Client: The target is a bacterial N-acetyltransferase: MDIKEGHHRFYIERDGKDIAEITYRPLEDDRLVVDHTYVSEELRGQGIAEQLVKRIIDFARAEKKKIIPQCPYVKIKMERNKDYHDVLAD

The starting binder is an antibody Fv: VH: EVQLVQSGAEVKKPGSSVKVSCKASGGSFSMDGFSWVRQAPGQGLEWMGGIIPFFGTANYAQKFQGRVTITADESTSTAYMELSSLRSEDTAVYYCARELHGFGPGFASWGQGTLVTVSS VL: NFMLTQPHSVSESPGKTVTISCTRSSGDSRGNYLYWYQQRPGSAPTTVIYRGDERSSGVPDRFSGSIDSSSNSASLTISGLKTEDEADYYCQSYDRSLRIRVFGGGTKLTVL

Predicted complex (target, then binder):
């Protein structure tokens, strides 16, 4: 799946519709608040939400930012994967 | 099958408080969002605030900040809304509404509503 | 934050088609943040459309939703109107920066 970068989001588009996304808002410092994930029902069970989390992790690393997960899915994934702890805000 | 069952109607005096419960079944209580929406007689729907039990903290509409407290009890799968310093204008039906995790910021199901009447 | 504006009322005859608009005062209308609810008299709301154009389970296919970004609006269209469609209809959206849900004022549909 081709994850595209939008304004304060990463998303997957099919036939002109957004079928998956992860959204954030930047704070004035080095933190990003990751607040929602969405995956269409047809994509469920294909690891799409995990790919979106990885994509925003890679973005945070590239921008030297830390993530505040305000989405339960993102918080669980980041806490359980030690490879993501370098960008987990405290 | 996701269901929300609310506590019964209440009659209150001005200056008192009311606490309405919303028992949830099905879905993931901890990861879903639970909002409270009120409807005054003859009026539209008004969002008051909501909570995701996993985080345990609530977010409120500015109009209600300071008067409303929204909580969740994971052990009973129940969300609560407490509105303090009641006035006659708070007479309304109070609904709980559930956002399913991963389906975006809208409501998949609604409770039956709780009529709260504030009269002197 | 923004407001959502709906007509106060609409009416149409059985078997005909009605469209209820929902116009956002500022920011972009996003289909994935647009929801429609039906409320029959004396009843709780029920969800009919989510994410702009997706029908909830059990909702007849004569109900459809659409987004028009050029006019910053959304529409609920009901074809083949039936008397049981007589209800109040609310649109709802989400302000991501404030994390609040915003309802339209509601539209009373009368089926004559």
């Amino acid at each position: 799946m081709d994850i595209k970068e939008g304004h304060h989001r990463f998303y997957i588009e099919r036939d002109g519709k957004d079928i998956a996304e992860i959204t954030y808002r930047p704070l004035e410092d080095d933190r990003l608040v990751v607040d929602h994930t969405y995956v269409s029902e047809e994509l469920r069970g294909q690891g799409i939400a995990e790919q979106l989390v990885k994509r925003i992790i890679d973005f945070a690393r590239a921008e030297k930012k830390k993530i505040i997960p305000q989405c339960p899915y993102v918080k669980i994934k980041m806490e359980r994967n030690k490879d993501y702890h370098d960008v987990l805000a405290d | 099958e996701v269901q929300l069952v609310q506590s019964g109607a209440e009659v209150k005096k001005p200056g008192s408080s009311v606490k309405v419960s919303c028992k949830a079944s099905g879905g993931s209580f901890s990861m879903d969002g639970f909002s409270w929406v009120r409807q005054a007689p003859g009026q539209g729907l008004e969002w008051m605030g909501g909570i995701i039990p996993f985080f345990g903290t609530a977010n409120y509409a500015q109009k209600f900040q300071g008067r409303v407290t929204i909580t969740a009890d994971e052990s009973t799968s129940t969300a609560y809304m407490e509105l303090s310093s009641l006035r006659s204008e708070d007479t309304a039906v109070y609904y709980c509404a559930r956002e399913l995790h991963g389906f975006g910021p809208g409501f998949a199901s609604w409770g039956q509503g709780t009529l709260v009447t504030v009269s002197s | 934050n923004f407001m959502l504006t709906q007509p106060h009322s609409v009416s149409e005859s059985p078997g005909k088609t009605v469209t209820i608009s929902c116009t956002r005062s500022s920011g972009d209308s996003r289909g994935n943040y647009l929801y429609w609810y039906q409320q029959r008299p004396g009843s709780a709301p029920t969800t009919v459309i989510y994410r702009g154009d997706e029908r909830s389970s059990g909702v007849p296919d004569r109900f459809s939703g659409s987004i028009d970004s050029s006019s910053n609006s959304a529409s609920l269209t009901i074809s083949g109107l039936k008397t049981e469609d007589e209800a109040d209809y609310y649109c709802q959206s989400y302000d991501r920066s404030l994390r609040i849900r915003v309802f339209g004022g509601g539209t009373k549909l009368t089926v004559l």

Where do they meet?

Consultant: The complexes are computer models, and every binding outcome is a prediction drawn from them, not a measurement. Numbering runs sequentially along each chain.

Heavy-chain M31, F54 and F55 gather around target P72, covering a loop and helix between P69 and I76. Heavy-chain CDR3 reaches target Y73 and R44. The light chain mostly faces the target's strands, including K17, E21, T23, D35, H36 and Y38. Each mutant is compared with the best design so far, the template.

Client: What happens with heavy-chain I52->T and F54->S, plus light-chain D53->S?

Consultant: Predicted binding is greatly reduced. Heavy-chain F54 lies against target P72, K75 and I76, heavy-chain I52 grazes P72, and light-chain D53 forms a salt bridge with target K17. The swaps remove hydrophobic surface and a charge, but the mutant has no reliable pose to show which matters.

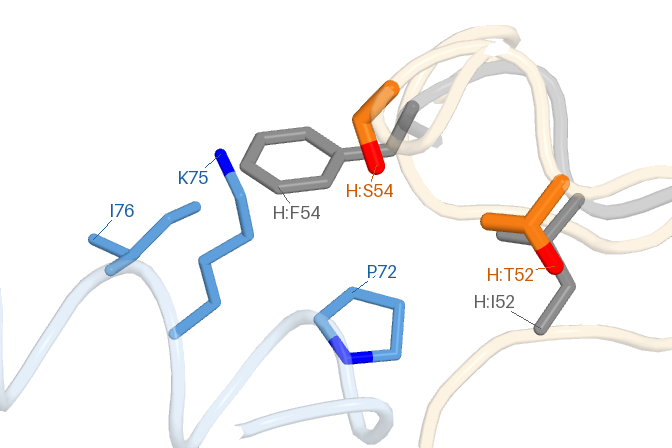
Heavy-chain F54->S and I52->T by target P72, K75 and I76, with old side chains gray, new ones orange and target residues blue. The close-ups each come from a single predicted structure, whose polar contacts are dashed; only those that persist from model to model count as bonds in the text.

Client: And heavy-chain S28->T?

Consultant: Predicted binding is essentially unchanged. Neither side chain keeps a contact with the target from this CDR1 position, so the extra methyl seems to have nothing to engage.

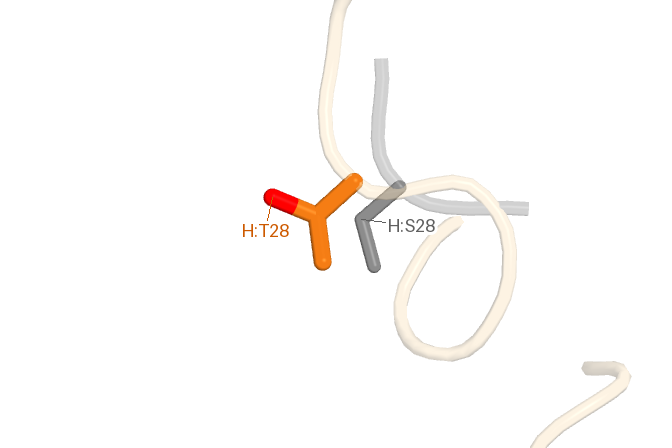
Heavy-chain S28->T, with no target residue near enough to draw.

Client: What about heavy-chain M31->D and F55->V with light-chain R96->Y?

Consultant: That is expected to hurt badly. In the template, the two heavy-chain residues flank target P72, while light-chain R96 meets target T23 and D35 and hydrogen-bonds to the H8 backbone. The mutant cannot be placed confidently. A charge against the nonpolar patch may be costly, though any of the swaps could contribute.

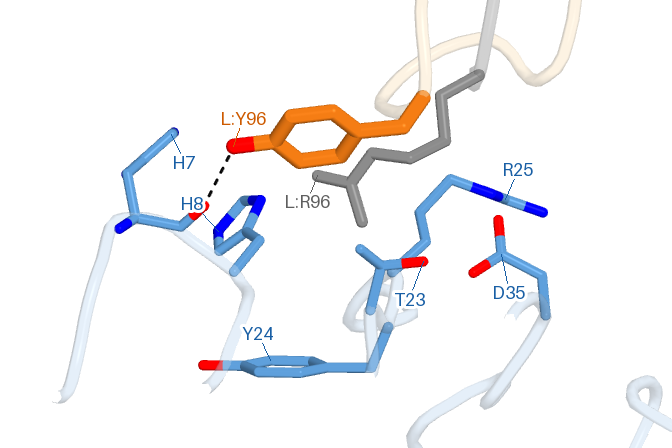
Light-chain R96->Y near target H8, T23, R25 and D35.

Client: How does heavy-chain M31->W fare?

Consultant: It is predicted to impair binding severely. The flexible methionine fits against target P72 and I76. A rigid indole may be too bulky there, although no trustworthy pose confirms a clash.

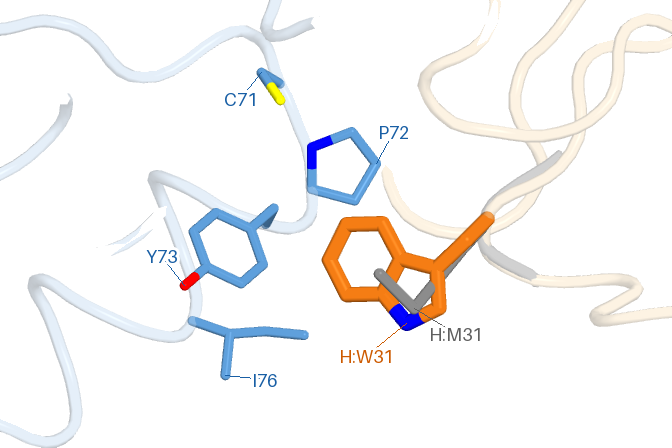
Heavy-chain M31->W, overlaid on the template's pose, near target P72, Y73 and I76.

Client: And heavy-chain F54->N?

Consultant: Predicted binding drops sharply, and the model finds no convincing placement. The phenyl ring covers target P72, K75 and I76, and a short polar amide probably cannot replace that hydrophobic packing.

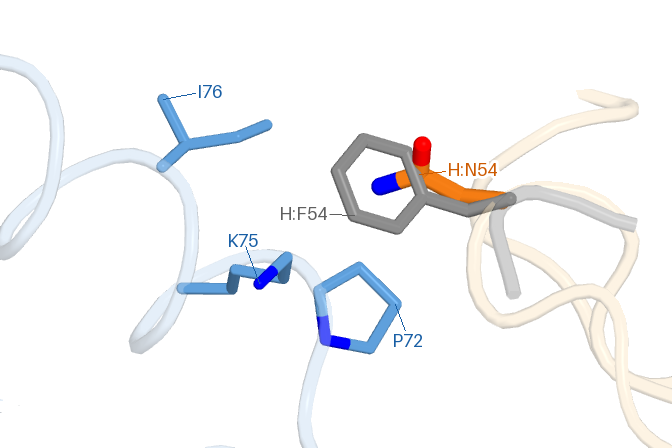
Heavy-chain F54->N, overlaid on the template's pose, beside target P72, K75 and I76.

Client: What about its neighbor, heavy-chain F55->M?

Consultant: Predicted binding stays about level. Methionine keeps the ring's contacts with target Q70, P72 and K75 but gives up P69 and C71, while heavy-chain F103 picks up target E41. A long nonpolar chain seems an adequate substitute, but the template retains phenylalanine.

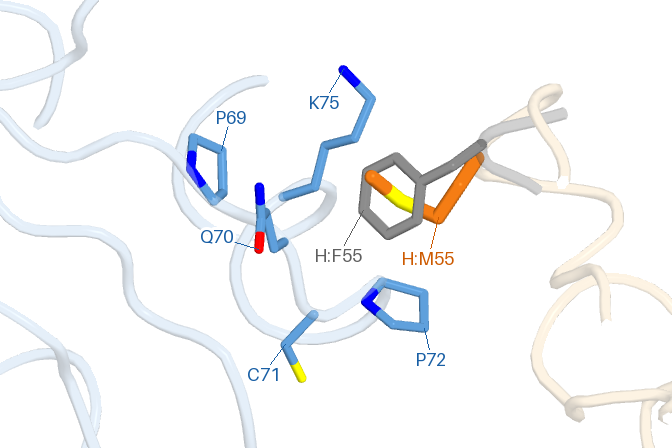
Heavy-chain F55->M beside target P69, Q70, C71, P72 and K75.

Client: And heavy-chain F55->V on its own?

Consultant: This is predicted to diminish binding greatly, leaving no dependable pose. Valine is nonpolar too, but short and branched near the backbone. Since methionine is tolerated, I infer that the position needs reach to span target Q70, P72 and K75.

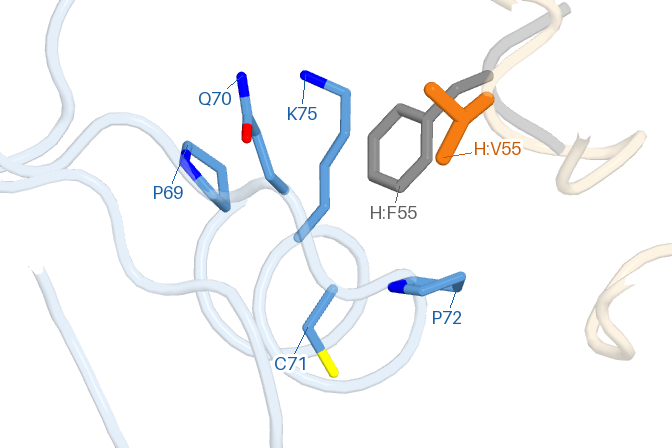
Heavy-chain F55->V, overlaid on the template's pose, near target Q70, P72 and K75.

Client: What does light-chain N32->Q do?

Consultant: It makes little difference to predicted binding. Asparagine's hydrogen bond to target E21 gives way to glancing contact with R9, D18 and E21, which suggests that the bond is dispensable.

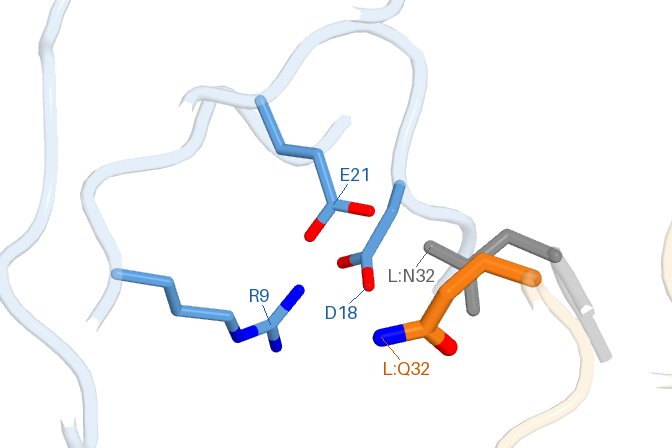
Light-chain N32->Q near target R9, D18 and E21.

Client: How about light-chain Y33->E, R51->G and S97->Q?

Consultant: Together they are expected to hurt a great deal. Light-chain R51 rests on target Y38, light-chain Y33 skims target E21 and T23, and light-chain S97 brushes target R25. Glycine removes a packing side chain, and glutamate might repel E21, but without a credible pose both explanations are tentative.

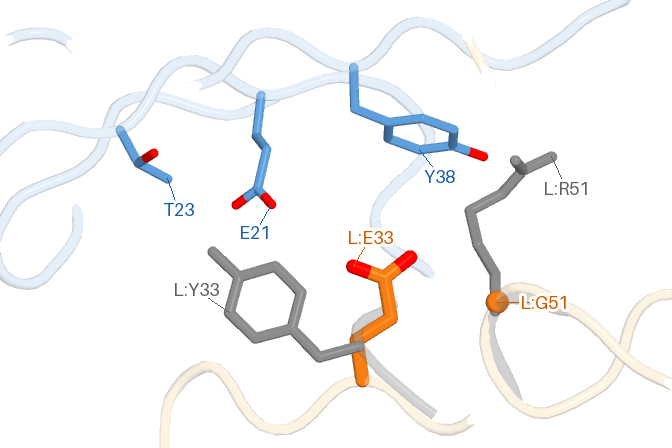
Light-chain R51->G and Y33->E, overlaid on the template's pose, near target E21, T23 and Y38.

Client: And heavy-chain M31->L, F54->L and F55->V?

Consultant: Predicted binding is much reduced, with no reliable complex. All three positions surround target P72, and all stay hydrophobic. The valine swap is very damaging alone, so it could explain this result, and neither leucine can be judged from it.

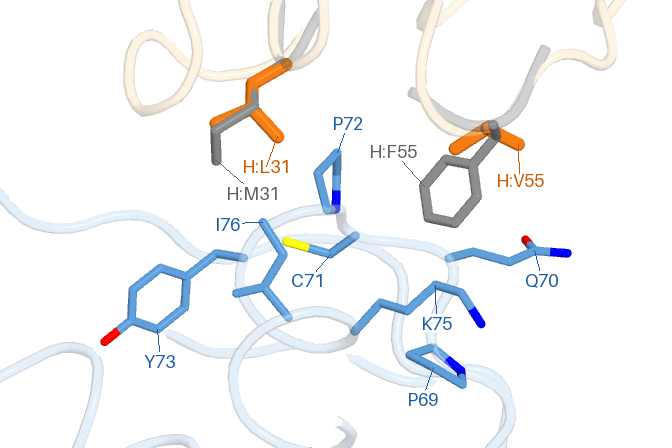
Heavy-chain F55->V and M31->L, overlaid on the template's pose, around target P72, K75 and I76.

Client: What comes of heavy-chain I52->V?

Consultant: It is expected neither to help nor to hurt appreciably. Both side chains only graze target P72, so trimming a carbon probably sacrifices little packing.

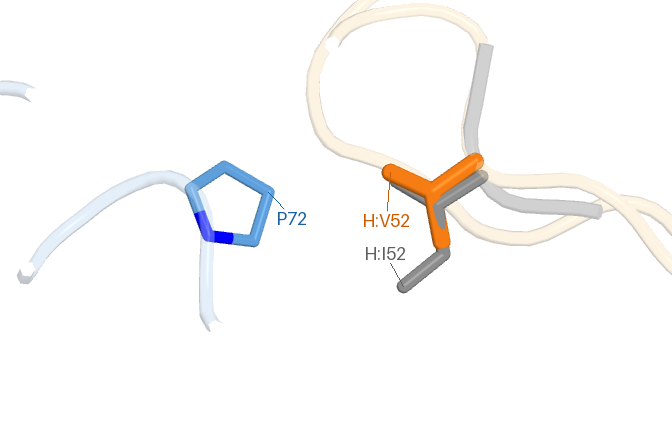
Heavy-chain I52->V beside target P72.

Client: What about heavy-chain F54->T and F55->G with light-chain Y94->S?

Consultant: These are predicted to impair binding heavily. They strip the heavy-chain rings from around target P72 and remove the light-chain tyrosine that packs against and hydrogen-bonds to target H36. Lost packing is a plausible cause, though the mutant's placement is uncertain. The starting design is still the template.

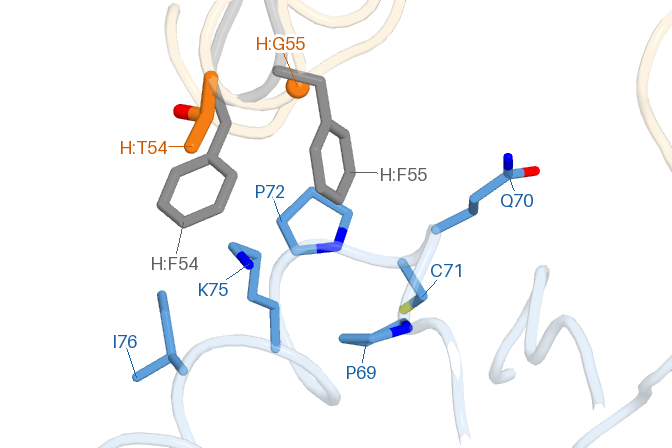
Heavy-chain F55->G and F54->T, overlaid on the template's pose, near target Q70, P72, K75 and I76.

Client: And heavy-chain F54->L by itself?

Consultant: Predicted binding is improved, and this mutant becomes the template. Leucine touches target P72, K75 and I76 just as phenylalanine does, so those contacts alone don't explain the gain. Unlike asparagine it stays hydrophobic, and it may fit the helix better than a flat ring.

Elsewhere, light-chain Y33 gains packing with target H36. Light-chain R96 trades target H8 and T23 for a salt bridge with D35, but that shift also appears in neutral mutants.

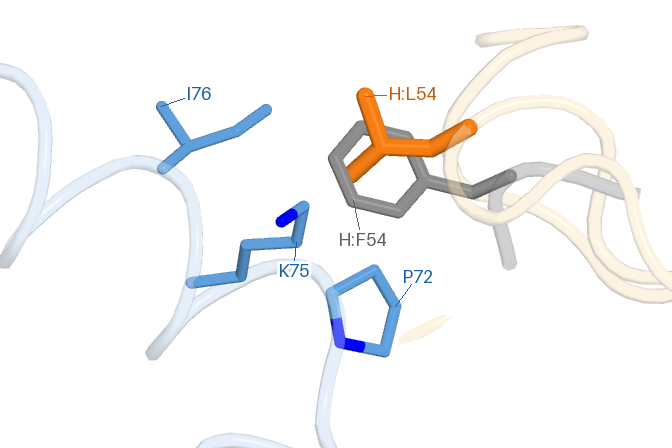
Heavy-chain F54->L against target P72, K75 and I76.

Client: What happens with heavy-chain G102->F?

Consultant: It is predicted to boost binding. In the template, this CDR3 glycine offers only a backbone hydrogen bond to target V39. Phenylalanine nestles among target T37, V39, R44, A49 and Y73, apparently filling space that glycine leaves empty and burying nonpolar surface. The swap joins the template.

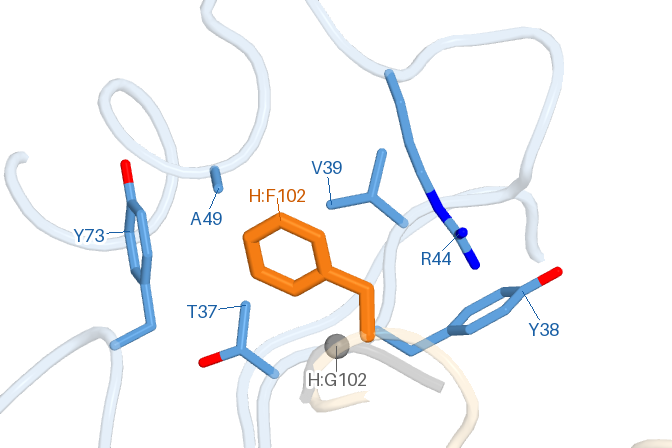
Heavy-chain G102->F among target T37, V39, R44, A49 and Y73.

Client: And light-chain R96->Q?

Consultant: Predicted binding is about the same. The salt bridge to target D35 is replaced by hydrogen bonds to D35 and the Y24 backbone, with packing against R25 and D35. These may offset the lost charge pairing. The swap is not carried forward.

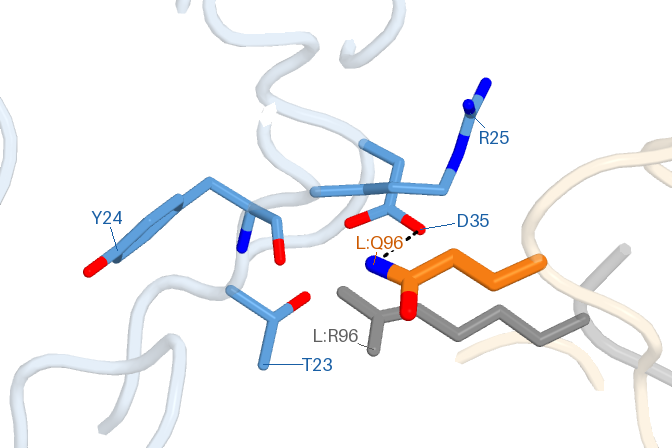
Light-chain R96->Q near target T23, Y24, R25 and D35.

Client: How about heavy-chain S30->R with light-chain R51->Y and R96->S?

Consultant: The combination is expected to help greatly, and all three enter the template. At light-chain 51, arginine has a salt bridge to target E21 and leans on Y38. Tyrosine keeps Y38, hydrogen-bonds to E21 and packs against D18 and E21, so a ring with a polar tip seems to suit this aromatic and acidic surface.

Light-chain S96 gives up the salt bridge to target D35, but its backbone hydrogen-bonds to target R25. Heavy-chain 30 has no lasting contact either way. Meanwhile, heavy-chain F102 gains backbone hydrogen bonds to target V39 and R44. The tyrosine is an appealing explanation, but no mutant isolates it.

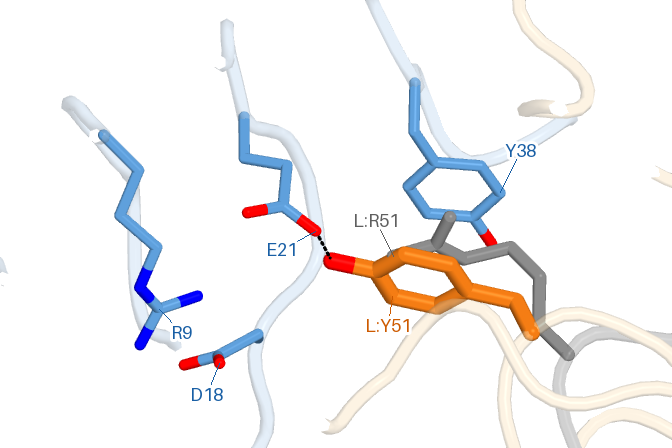
Light-chain R51->Y near target R9, D18, E21 and Y38.

Client: What about heavy-chain P105->H with light-chain R30->L and Y33->Q?

Consultant: Predicted binding is reduced, so the template stands. Heavy-chain 105 exchanges packing on target H36 for a hydrogen bond to the D35 backbone. Light-chain L30 cannot make arginine's hydrogen bond to the target Y24 backbone, and light-chain Q33 keeps target H36 but loses E21 and T23. Heavy-chain F102 also lets go of target V39. New hydrogen bonds elsewhere apparently fail to compensate.

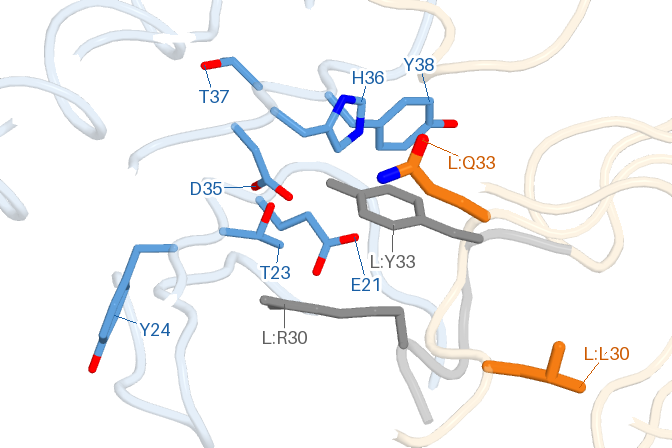
Light-chain Y33->Q and R30->L near target E21, T23, Y24 and H36.

Client: And light-chain D28->F, Y33->F and E54->D?

Consultant: These are predicted to diminish binding and are not kept. Light-chain 28 loses its faint contact with target H7 and H8. Light-chain F33 still meets target T23 and H36, but loses the T23 hydrogen bond and E21 packing. Light-chain D54 preserves the salt bridge to target K17 and adds a hydrogen bond to Y38. The missing tyrosine hydroxyl may be responsible, though the effects can't be separated.

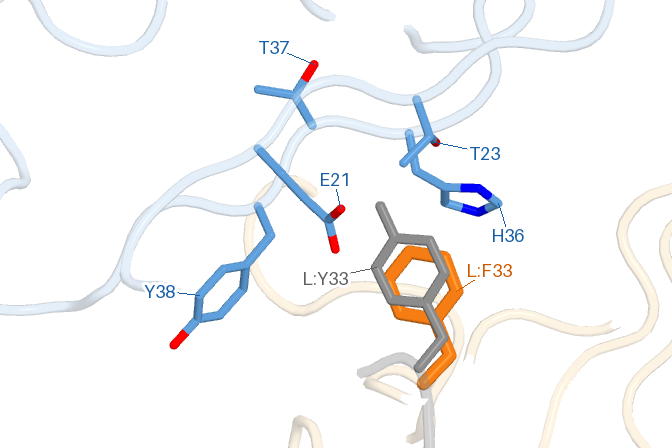
Light-chain Y33->F near target E21, T23 and H36.

Client: Which design comes out best overall?

Consultant: The one carrying heavy-chain S30->R, F54->L and G102->F with light-chain R51->Y and R96->S. Its predicted binding is greatly improved over the start, and its interface is modeled with confidence.

Its sequence is: VH: EVQLVQSGAEVKKPGSSVKVSCKASGGSFRMDGFSWVRQAPGQGLEWMGGIIPLFGTANYAQKFQGRVTITADESTSTAYMELSSLRSEDTAVYYCARELHFFGPGFASWGQGTLVTVSS VL: NFMLTQPHSVSESPGKTVTISCTRSSGDSRGNYLYWYQQRPGSAPTTVIYYGDERSSGVPDRFSGSIDSSSNSASLTISGLKTEDEADYYCQSYDSSLRIRVFGGGTKLTVL

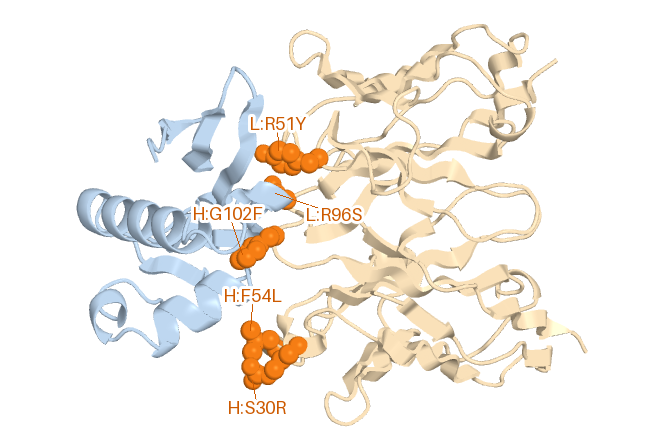
The whole final complex, with the target pale blue, the binder pale orange and side chains that differ from the start as orange spheres.

Client: So what does this target want from a binder?

Consultant: The predictions favor well-sized hydrophobic side chains around target P72: methionine at heavy-chain 31, leucine ahead of phenylalanine at 54, and the reach of phenylalanine or methionine at 55. They also favor phenylalanine at heavy-chain 102, between target V39, R44 and Y73.

Along the strands, they favor designs that combine packing with hydrogen bonds, with light-chain Y51 by target E21 and Y38, and light-chain Y33 by target T23 and H36. That evidence is less direct, because it comes from combined swaps. Light-chain 96 does not appear to need a positive charge.

They argue against tryptophan at heavy-chain 31, small polar residues at heavy-chain 54 and short side chains at heavy-chain 55, and they suggest caution about removing the ring or hydroxyl of light-chain Y33.